The target is a bacterial DUF86 domain-containing protein. Its site is a mostly helical surface where aromatic and other nonpolar side chains lie among charged ones, and the binder is a nanobody.

The target sequence: MTLKEKVSRKLENLKEYVGYLKGYQSRTIEDLKRDPTLRGAVERYLHLSAECVIDVAEIMISELSLRKPEEYKESIDILGEVGIIPDEFAFHFSPVAGFRNILVHEYAKIDLAEVHRHLQKDLGDFEKFSKYIIDYLNKIT

The starting nanobody: QLQLVESGGGLVQAGGSMRLSCAASRNVDSIRSGWHRQAPGKQRELVAKIGDDTTTVADSVKGRFTISRDNTKNTVYLQMNSLKVEDTAVYYCAASDEKSFLSYWGQGTQVTVSS

The predicted pose of the binder on its target:
């Protein structure tokens, strides 16, 4: 598969997961507290969305022979360094790697208020990421 | 809310030194800090960043620029040595909250390096 095909498949998954999360935005933090199945779905799709972002960044780094990250947190920073995404957006969004790590490895540290805040406030950042990557791929192909 | 105010910019001769300061309006834990710059006609780029226990400096300024932090003063510094004309840019201080995808930016300070 070409770079564009590999990345496009991941971005389609990201769009799907963000779509599900948008469906949950009508739910309150109290709904999440009362309904472990709902909370689990929200946490899972936030995790999968962050995973898609990290996977796309790693595919881009590998296929374009960019510098290797010294830690997994650097994947988004590297995209900003080379101009694939805007510098200010990379700096803003790079914490997504740490967020994904908490959702995967540190369940006891998950703060439900922060999960709800991400659901309400941060889905646009995933969409911006997708748009920047698509715009870049269209320019080079 | 976090406010960032840059100071220390101005005119300097090539080969000279300058120190930029970024004062934060309050102390916040777990804040990444960085210096970014935008040269005329160029896109904004990262110059240096400092986190909990790591610093990163862009290759173009490695060995010449150093980022540091004084948590007692809520201030981040960029020490710039061996300045070159190509370092001429507006320099922006930035901070990023690792929990919330929130970033904060100063208004920028002009650094002009004359030959």
């Amino acid at each position: 598969m070409t770079l564009k095909e590999k990345v496009s498949r991941k971005l389609e998954n990201l769009k799907e997961y963000v779509g599900y999360l948008k469906g949950y935005q009508s739910r309150t933090i109290e709904d999440l507290k009362r309904d472990p199945t709902l909370r689990g779905a929200v946490e899972r799709y936030l995790h999968l969305s962050a995973e898609c972002v990290i996977d796309v960044a790693e595919i881009m780094i590998s296929e374009l022979s960019l510098r290797k990250p010294e830690e997994y947190k650097e994947s988004i920073d590297i995209l900003g360094e080379v101009g694939i995404i805007p510098d200010e957006f990379a700096f803003h969004f790079s914490p997504v790697a740490g967020f994904r790590n908490i959702l995967v490895h540190e369940y006891a540290k998950i703060d439900l208020a922060e999960v709800h805040r991400h659901l309400q406030k941060d889905l646009g950042d995933f969409e911006k990421f997708s748009k920047y990557i698509i715009d870049y791929l269209n320019k080079i192909t | 809310q976090l406010q960032l105010v840059e100071s220390g910019g101005g005119l300097v001769q090539a080969g000279g030194s300058m120190r930029l300061s970024c004062a934060a309006s309050r102390n916040v834990d777990s804040i990444r800090s960085g210096w970014h710059r935008q040269a005329p006609g160029k896109q904004r780029e990262l110059v240096a960043k400092i986190g909990d226990d790591t610093t990163t400096v862009a290759d173009s300024v490695k060995g010449r620029f150093t980022i540091s932090r004084d948590n007692t003063k809520n201030t981040v510094y960029l020490q710039m040595n061996s300045l070159k004309v190509e370092d001429t840019a507006v320099y922006y201080c930035a901070a990023s909250d690792e929990k919330s995808f929130l970033s904060y930016w100063g208004q920028g300070t002009q650094v002009t390096v004359s030959s």

Every structure and effect on binding here is a computed, presumably reasonable estimate, and none was measured. Numbering runs sequentially along each chain, without an antibody scheme.

## Variant 1: position 102

The first replacement was L to T at position 102 in CDR3, where leucine grazed target H92. The predicted effect was positive, and this became the working design. Threonine only brushed target H92 and R117, so the contacts offer little explanation.

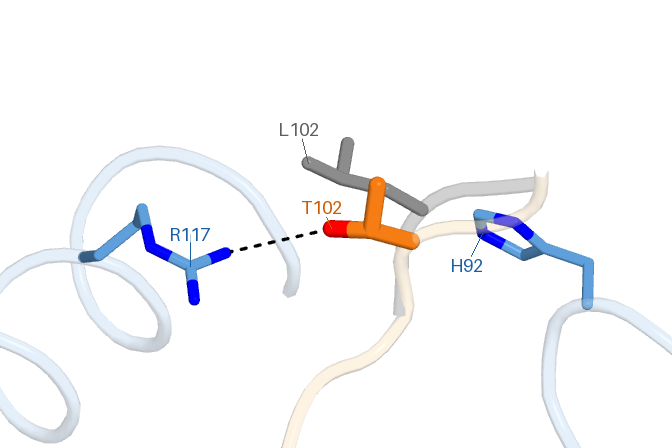
L to T at position 102, with the old side chain gray, the new one orange, and target H92 and R117 blue. These views use one predicted model apiece and draw its polar contacts as dashes; only those that persist from model to model count as bonds in the text.

## Variant 2: positions 54, 98, 101

Next came T to V at position 54 in CDR2, with E to D at 98 and F to R at 101 in CDR3. Threonine had hydrogen-bonded to target E71, glutamate had paired with target K73, and phenylalanine had filled a target pocket including F93, V96, F99 and F126.

The variant was predicted to bind more weakly. The pose shifted and those interactions faded. Arginine formed a salt bridge with target D122, probably a poor exchange for aromatic packing.

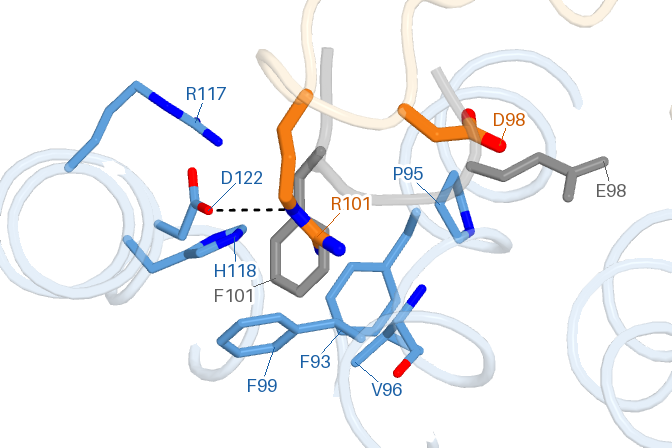
F to R at position 101 and E to D at 98, with target F93, P95 and D122.

## Variant 3: positions 32, 99, 101

This variant combined R to K at position 32 in CDR1, K to I at 99 in CDR3, and F to W at 101 in the pocket. Arginine had engaged target D77, F91 and S94, while the old lysine skimmed target I102, E114 and H118.

The calculation strongly disfavored it. Yet the new lysine kept arginine's partners, isoleucine met target E114, and tryptophan retained most pocket contacts, leaving the cause unclear.

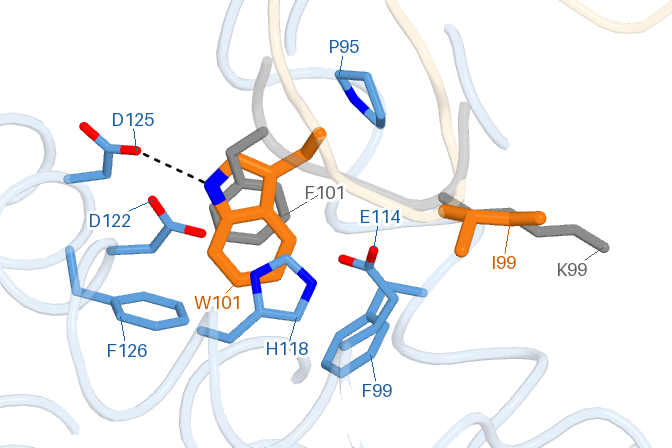
F to W at position 101 and K to I at 99, with target F99, E114 and F126.

## Variant 4: positions 96, 99, 103

CDR3 received S to Y at position 96, K to M at the loosely engaged 99, and S to K at 103. The serines had touched target F91 and H92, respectively.

Predicted binding was much weaker. Tyrosine and methionine added contacts, but position 103 lost its hydrogen bond to target H92, and binder R32 released target F91 and S94. The added bulk may have disturbed this patch.

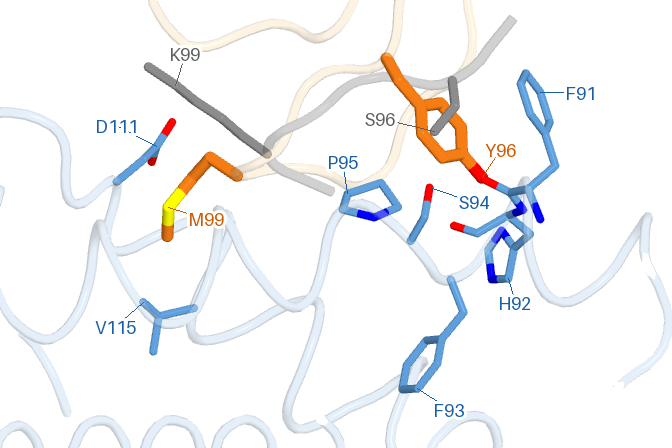
K to M at position 99 and S to Y at 96, with target F91, H92 and D111.

## Variant 5: positions 55, 98, 99

The replacements were T to Y at position 55 in CDR2, E to V at 98 and K to W at 99. Of the old residues, only glutamate had a firm partner, target K73.

They were expected to reduce affinity greatly. No reliable placement of the nanobody emerged, so contacts cannot explain why.

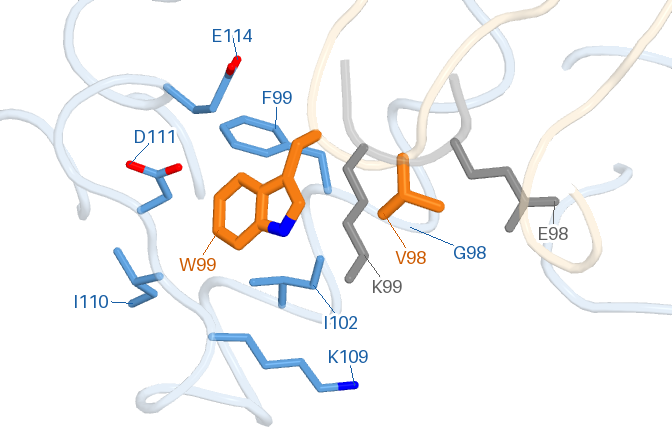
K to W at position 99 and E to V at 98, with target G98, F99 and I102.

## Variant 6: positions 32, 56, 101

R to K at position 32 and F to W at 101 returned, with T to S at 56 in CDR2. Arginine had held target D77, F91 and S94, phenylalanine had occupied the pocket, and threonine had grazed target R67 and E74.

The predicted effect was negative. Lysine and tryptophan largely preserved the contacts, but the binder's framework lost its hydrogen bonds to target D87, which may have contributed.

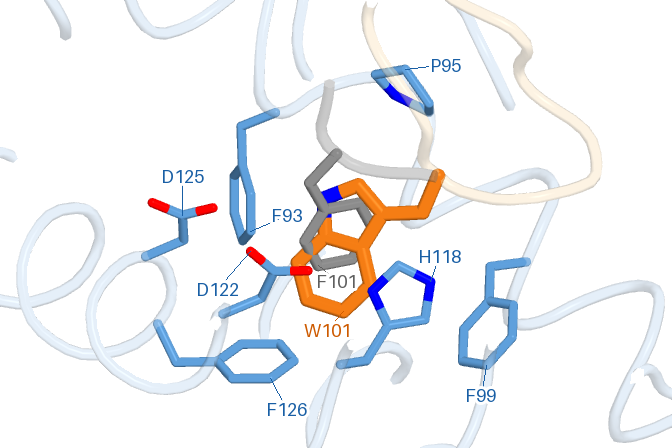
F to W at position 101, with target F93, F99 and F126.

## Variant 7: positions 94, 99, 100

Here CDR3 took A to W at position 94, K to F at 99 and S to Q at 100. Alanine had rested against target F91, while the others lightly touched target P95 and H118.

This set was predicted to diminish binding sharply, and the complex had no trustworthy arrangement. Possibly tryptophan could not fit where a methyl group had sat.

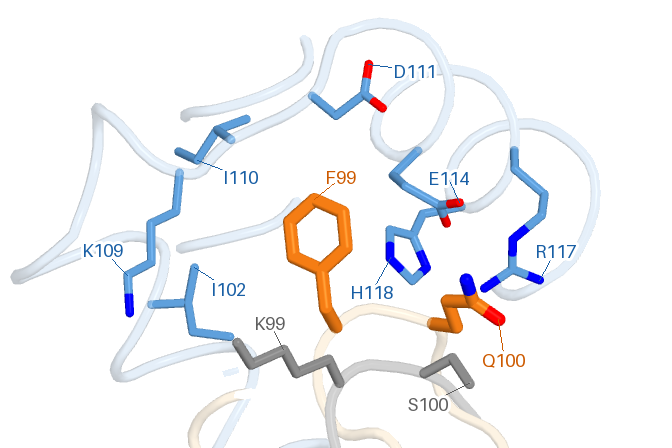
K to F at position 99 and S to Q at 100, with target I102, E114 and H118.

## Variant 8: positions 97, 99, 100

The same loop received D to S at position 97, K to F at 99 and S to F at 100. All three old residues had brushed target P95.

Predicted binding was about unchanged, and the working design stayed. The ring at 99 met target I102, and that at 100 met target E114, R117 and H118. Binder F101 lost contact with target F99, perhaps offsetting those gains.

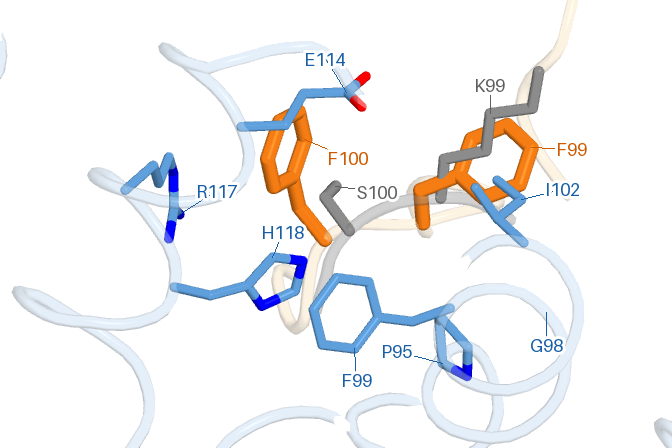
K to F at position 99 and S to F at 100, with target I102, R117 and H118.

## Variant 9: positions 51, 99, 101

G to D at position 51 in CDR2 came with K to N at 99 and F to W at 101. Glycine had lacked a steady partner, lysine had made glancing contacts, and phenylalanine had sat in the pocket.

The variant was predicted to bind more tightly, and all three replacements were carried forward. Aspartate formed a salt bridge with target K73, and asparagine lay against target I102. Tryptophan filled the pocket and hydrogen-bonded to target D125, as phenylalanine's ring cannot. The earlier tryptophan variants lacked that bond and carried lysine at 32, so any benefit probably depended on context.

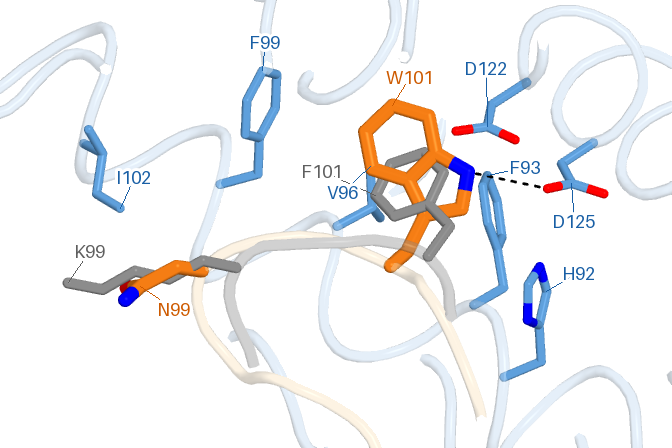
F to W at position 101 and K to N at 99, with target F93, I102 and D125.

## Variant 10: positions 52, 97, 99

Next were D to E at position 52 in CDR2, D to Y at 97 and N to D at 99. The aspartates had skimmed target K73 and P95, respectively, and asparagine had leaned on target I102.

The calculation showed no real preference, and none was kept. Position 99 retained its partner while the other two hardly engaged, which may explain the tie.

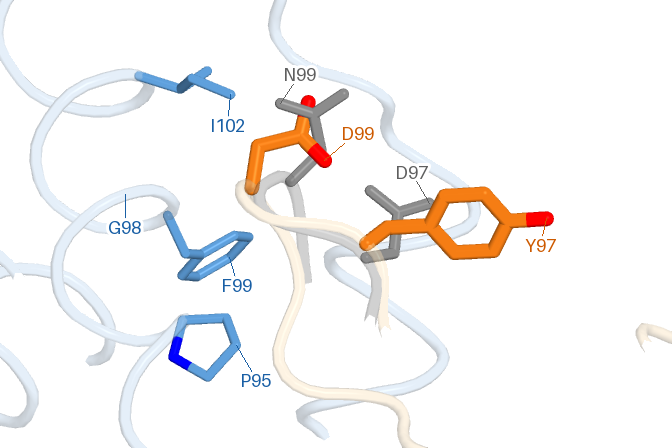
N to D at position 99 and D to Y at 97, with target P95 and I102.

## Variant 11: positions 95, 98, 99

CDR3 then took A to L at position 95, E to N at 98 and N to E at 99. Alanine had grazed target F91, glutamate had paired with target K73, and asparagine had touched target I102.

Expected affinity held level, so the working design remained. Position 98 lost its salt bridge while the others kept their contacts, suggesting that this bridge was dispensable here.

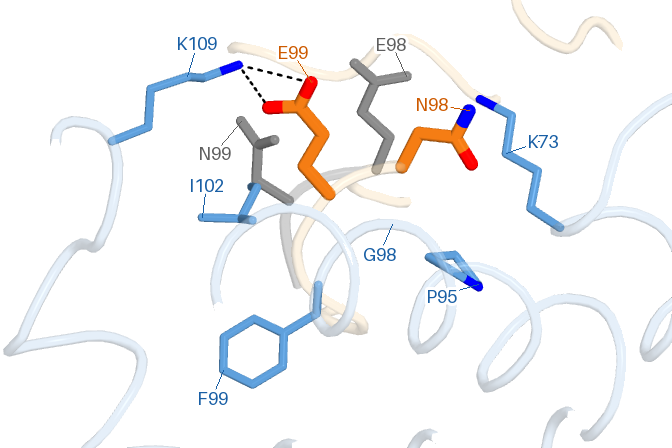
N to E at position 99 and E to N at 98, with target K73, P95 and I102.

## Variant 12: positions 98, 100, 103

This variant joined E to T at position 98, S to Y at 100 and S to T at 103. Glutamate had bridged to target K73, binder S100 had brushed target E114, R117 and H118, and binder S103 had hydrogen-bonded to target H92.

Together they were predicted to boost binding, and all entered the working design. Tyrosine spread across target F99, I102, E114 and H118 and hydrogen-bonded to the backbone of target D111. Binder T103 kept serine's bond and added packing against target F91. These gains plausibly outweighed the salt bridges lost at binder positions 98 and 32.

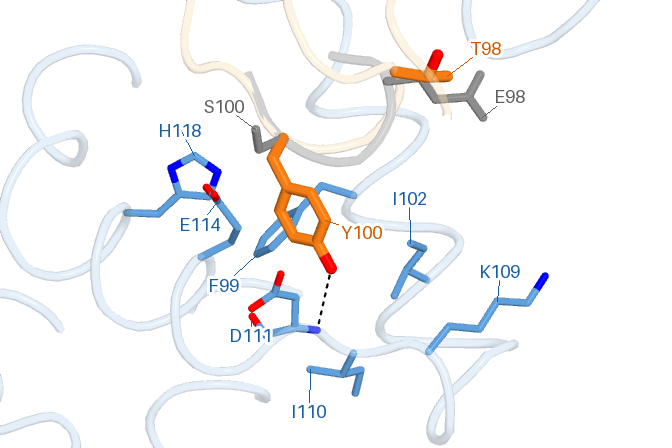
S to Y at position 100 and E to T at 98, with target F99, D111 and H118.

## Variant 13: positions 28, 32, 33

CDR1 received V to I at position 28, R to K at 32 and S to F at 33. Only arginine had been closely engaged, with target F91, S94 and P95.

The calculation disfavored the variant. Lysine kept the hydrogen bonds but missed target P95, and binder L46 lost its backbone bond to target D87. Every variant with lysine at 32 had fared poorly, hinting that arginine supplied more than charge.

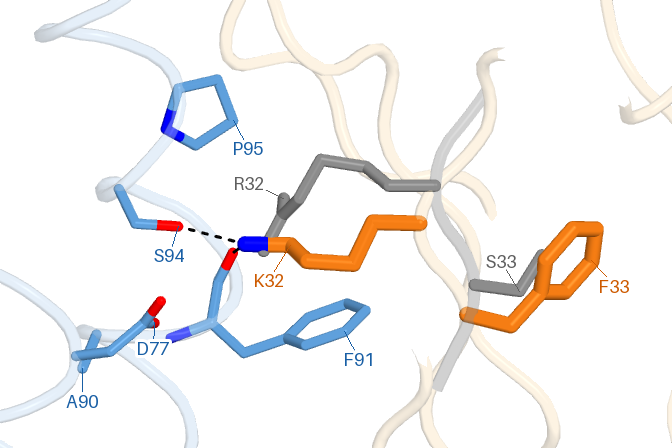
R to K at position 32 and S to F at 33, with target F91, S94 and P95.

## Variant 14: positions 34, 99, 101

G to W at position 34 in CDR1 accompanied N to W at 99 and W to R at 101. Glycine had grazed target F91, asparagine had shared a backbone hydrogen bond with target F99, and tryptophan had filled the pocket.

The predicted effect was strongly negative, with no dependable binding geometry. Crowding at 34 and a charge in the largely nonpolar pocket are both possible causes.

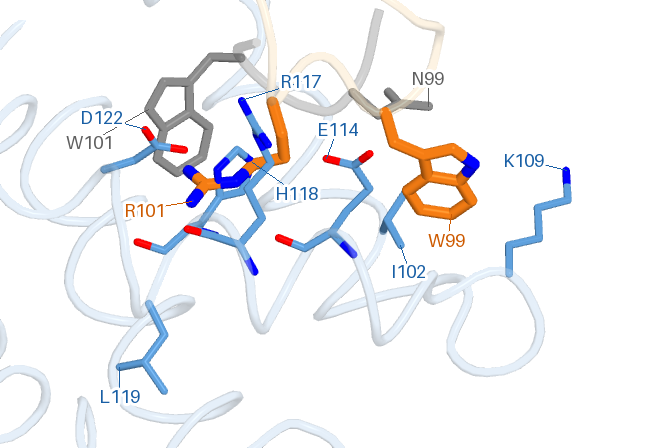
W to R at position 101 and N to W at 99, laid onto the earlier design's pose, with target I102, H118 and D122.

## Variant 15: positions 32, 56, 101

The replacements were R to L at position 32, T to H at 56 and W to M at 101. Arginine had hydrogen-bonded to target F91 and S94, and tryptophan to target D125, while threonine had no stable contact.

A large drop in affinity was expected. Histidine reached target E81, but those hydrogen bonds vanished and methionine covered only part of the pocket. Nonpolar character alone was apparently insufficient.

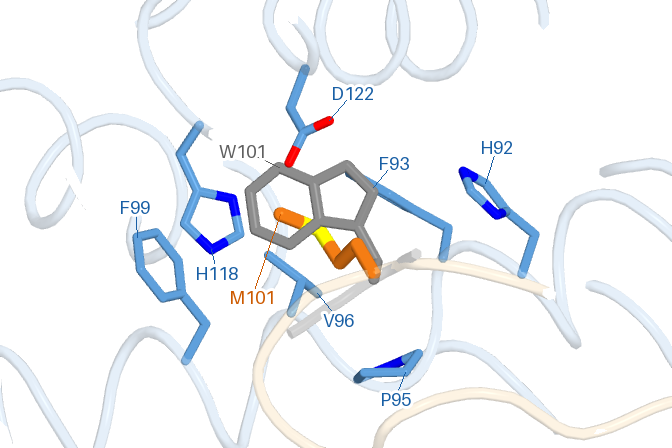
W to M at position 101, with target F93, V96 and F99.

## Variant 16: positions 32, 97, 99

R to Q at position 32 came with D to H at 97 and N to I at 99. Arginine had gripped target F91, S94 and P95, aspartate had skimmed that proline, and asparagine had contacted target G98, F99 and I102.

The variant was predicted to bind far more weakly. Neither glutamine nor isoleucine found a lasting partner, so the interface probably loosened in two places.

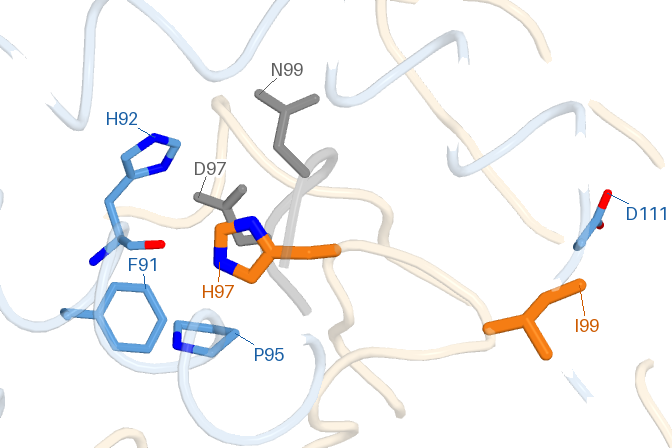
N to I at position 99 and D to H at 97, with the old binder laid onto the new pose beside target F91, H92 and P95.

## Variant 17: positions 94, 97, 98

CDR3 took A to L at position 94, D to S at 97 and T to S at 98. Alanine had pressed against target F91, while the others brushed target P95.

The calculation strongly disfavored this combination, although the contacts hardly changed. Since the variant with tryptophan at 94 also fared badly, limited room there is a reasonable inference.

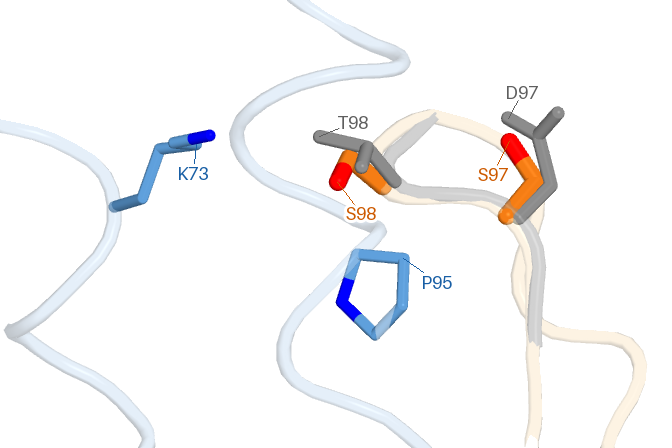
T to S at position 98 and D to S at 97, with target K73 and P95.

## The resulting design

The best design overall was variant 12, predicted to bind far more tightly than the start, with a confidently modelled interface. It carried binder T102 from variant 1, D51, N99 and W101 from variant 9, and its own T98, Y100 and T103.

Its sequence: QLQLVESGGGLVQAGGSMRLSCAASRNVDSIRSGWHRQAPGKQRELVAKIDDDTTTVADSVKGRFTISRDNTKNTVYLQMNSLKVEDTAVYYCAASDTNYWTTYWGQGTQVTVSS

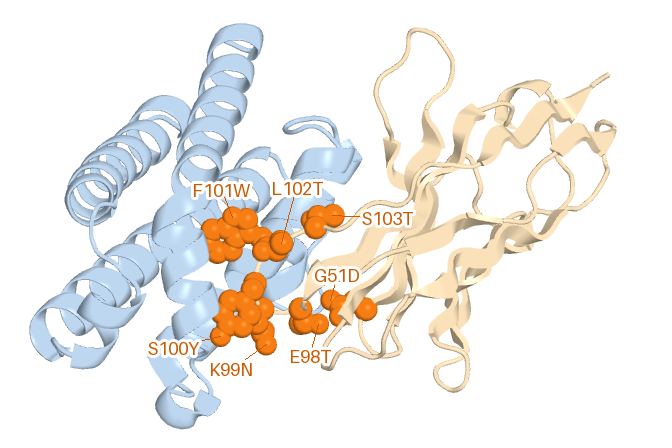
The whole final complex, with the target pale blue, the binder pale orange, and side chains that differ from the start as orange spheres.

The predictions favored an aromatic residue at binder position 101, with tryptophan able to fill the pocket and reach target D125. They also favored tyrosine at 100, combining packing with a hydrogen bond, arginine at 32 against target F91 and S94, and a small alanine at 94. In support, binder K49 and D51 paired with target D77 and K73, binder T102 and T103 hydrogen-bonded to target R117 and H92, and binder N99 lay along target G98 and I102.

Only the replacement at 102 was tested alone, so most of these preferences are inferred from combinations. Binder positions 97 to 99 accepted several side chains, depending on their companions. The predictions argued against replacing arginine at 32, even with lysine, against enlarging position 94, and against trading the aromatic ring at 101 for a charged or flexible chain.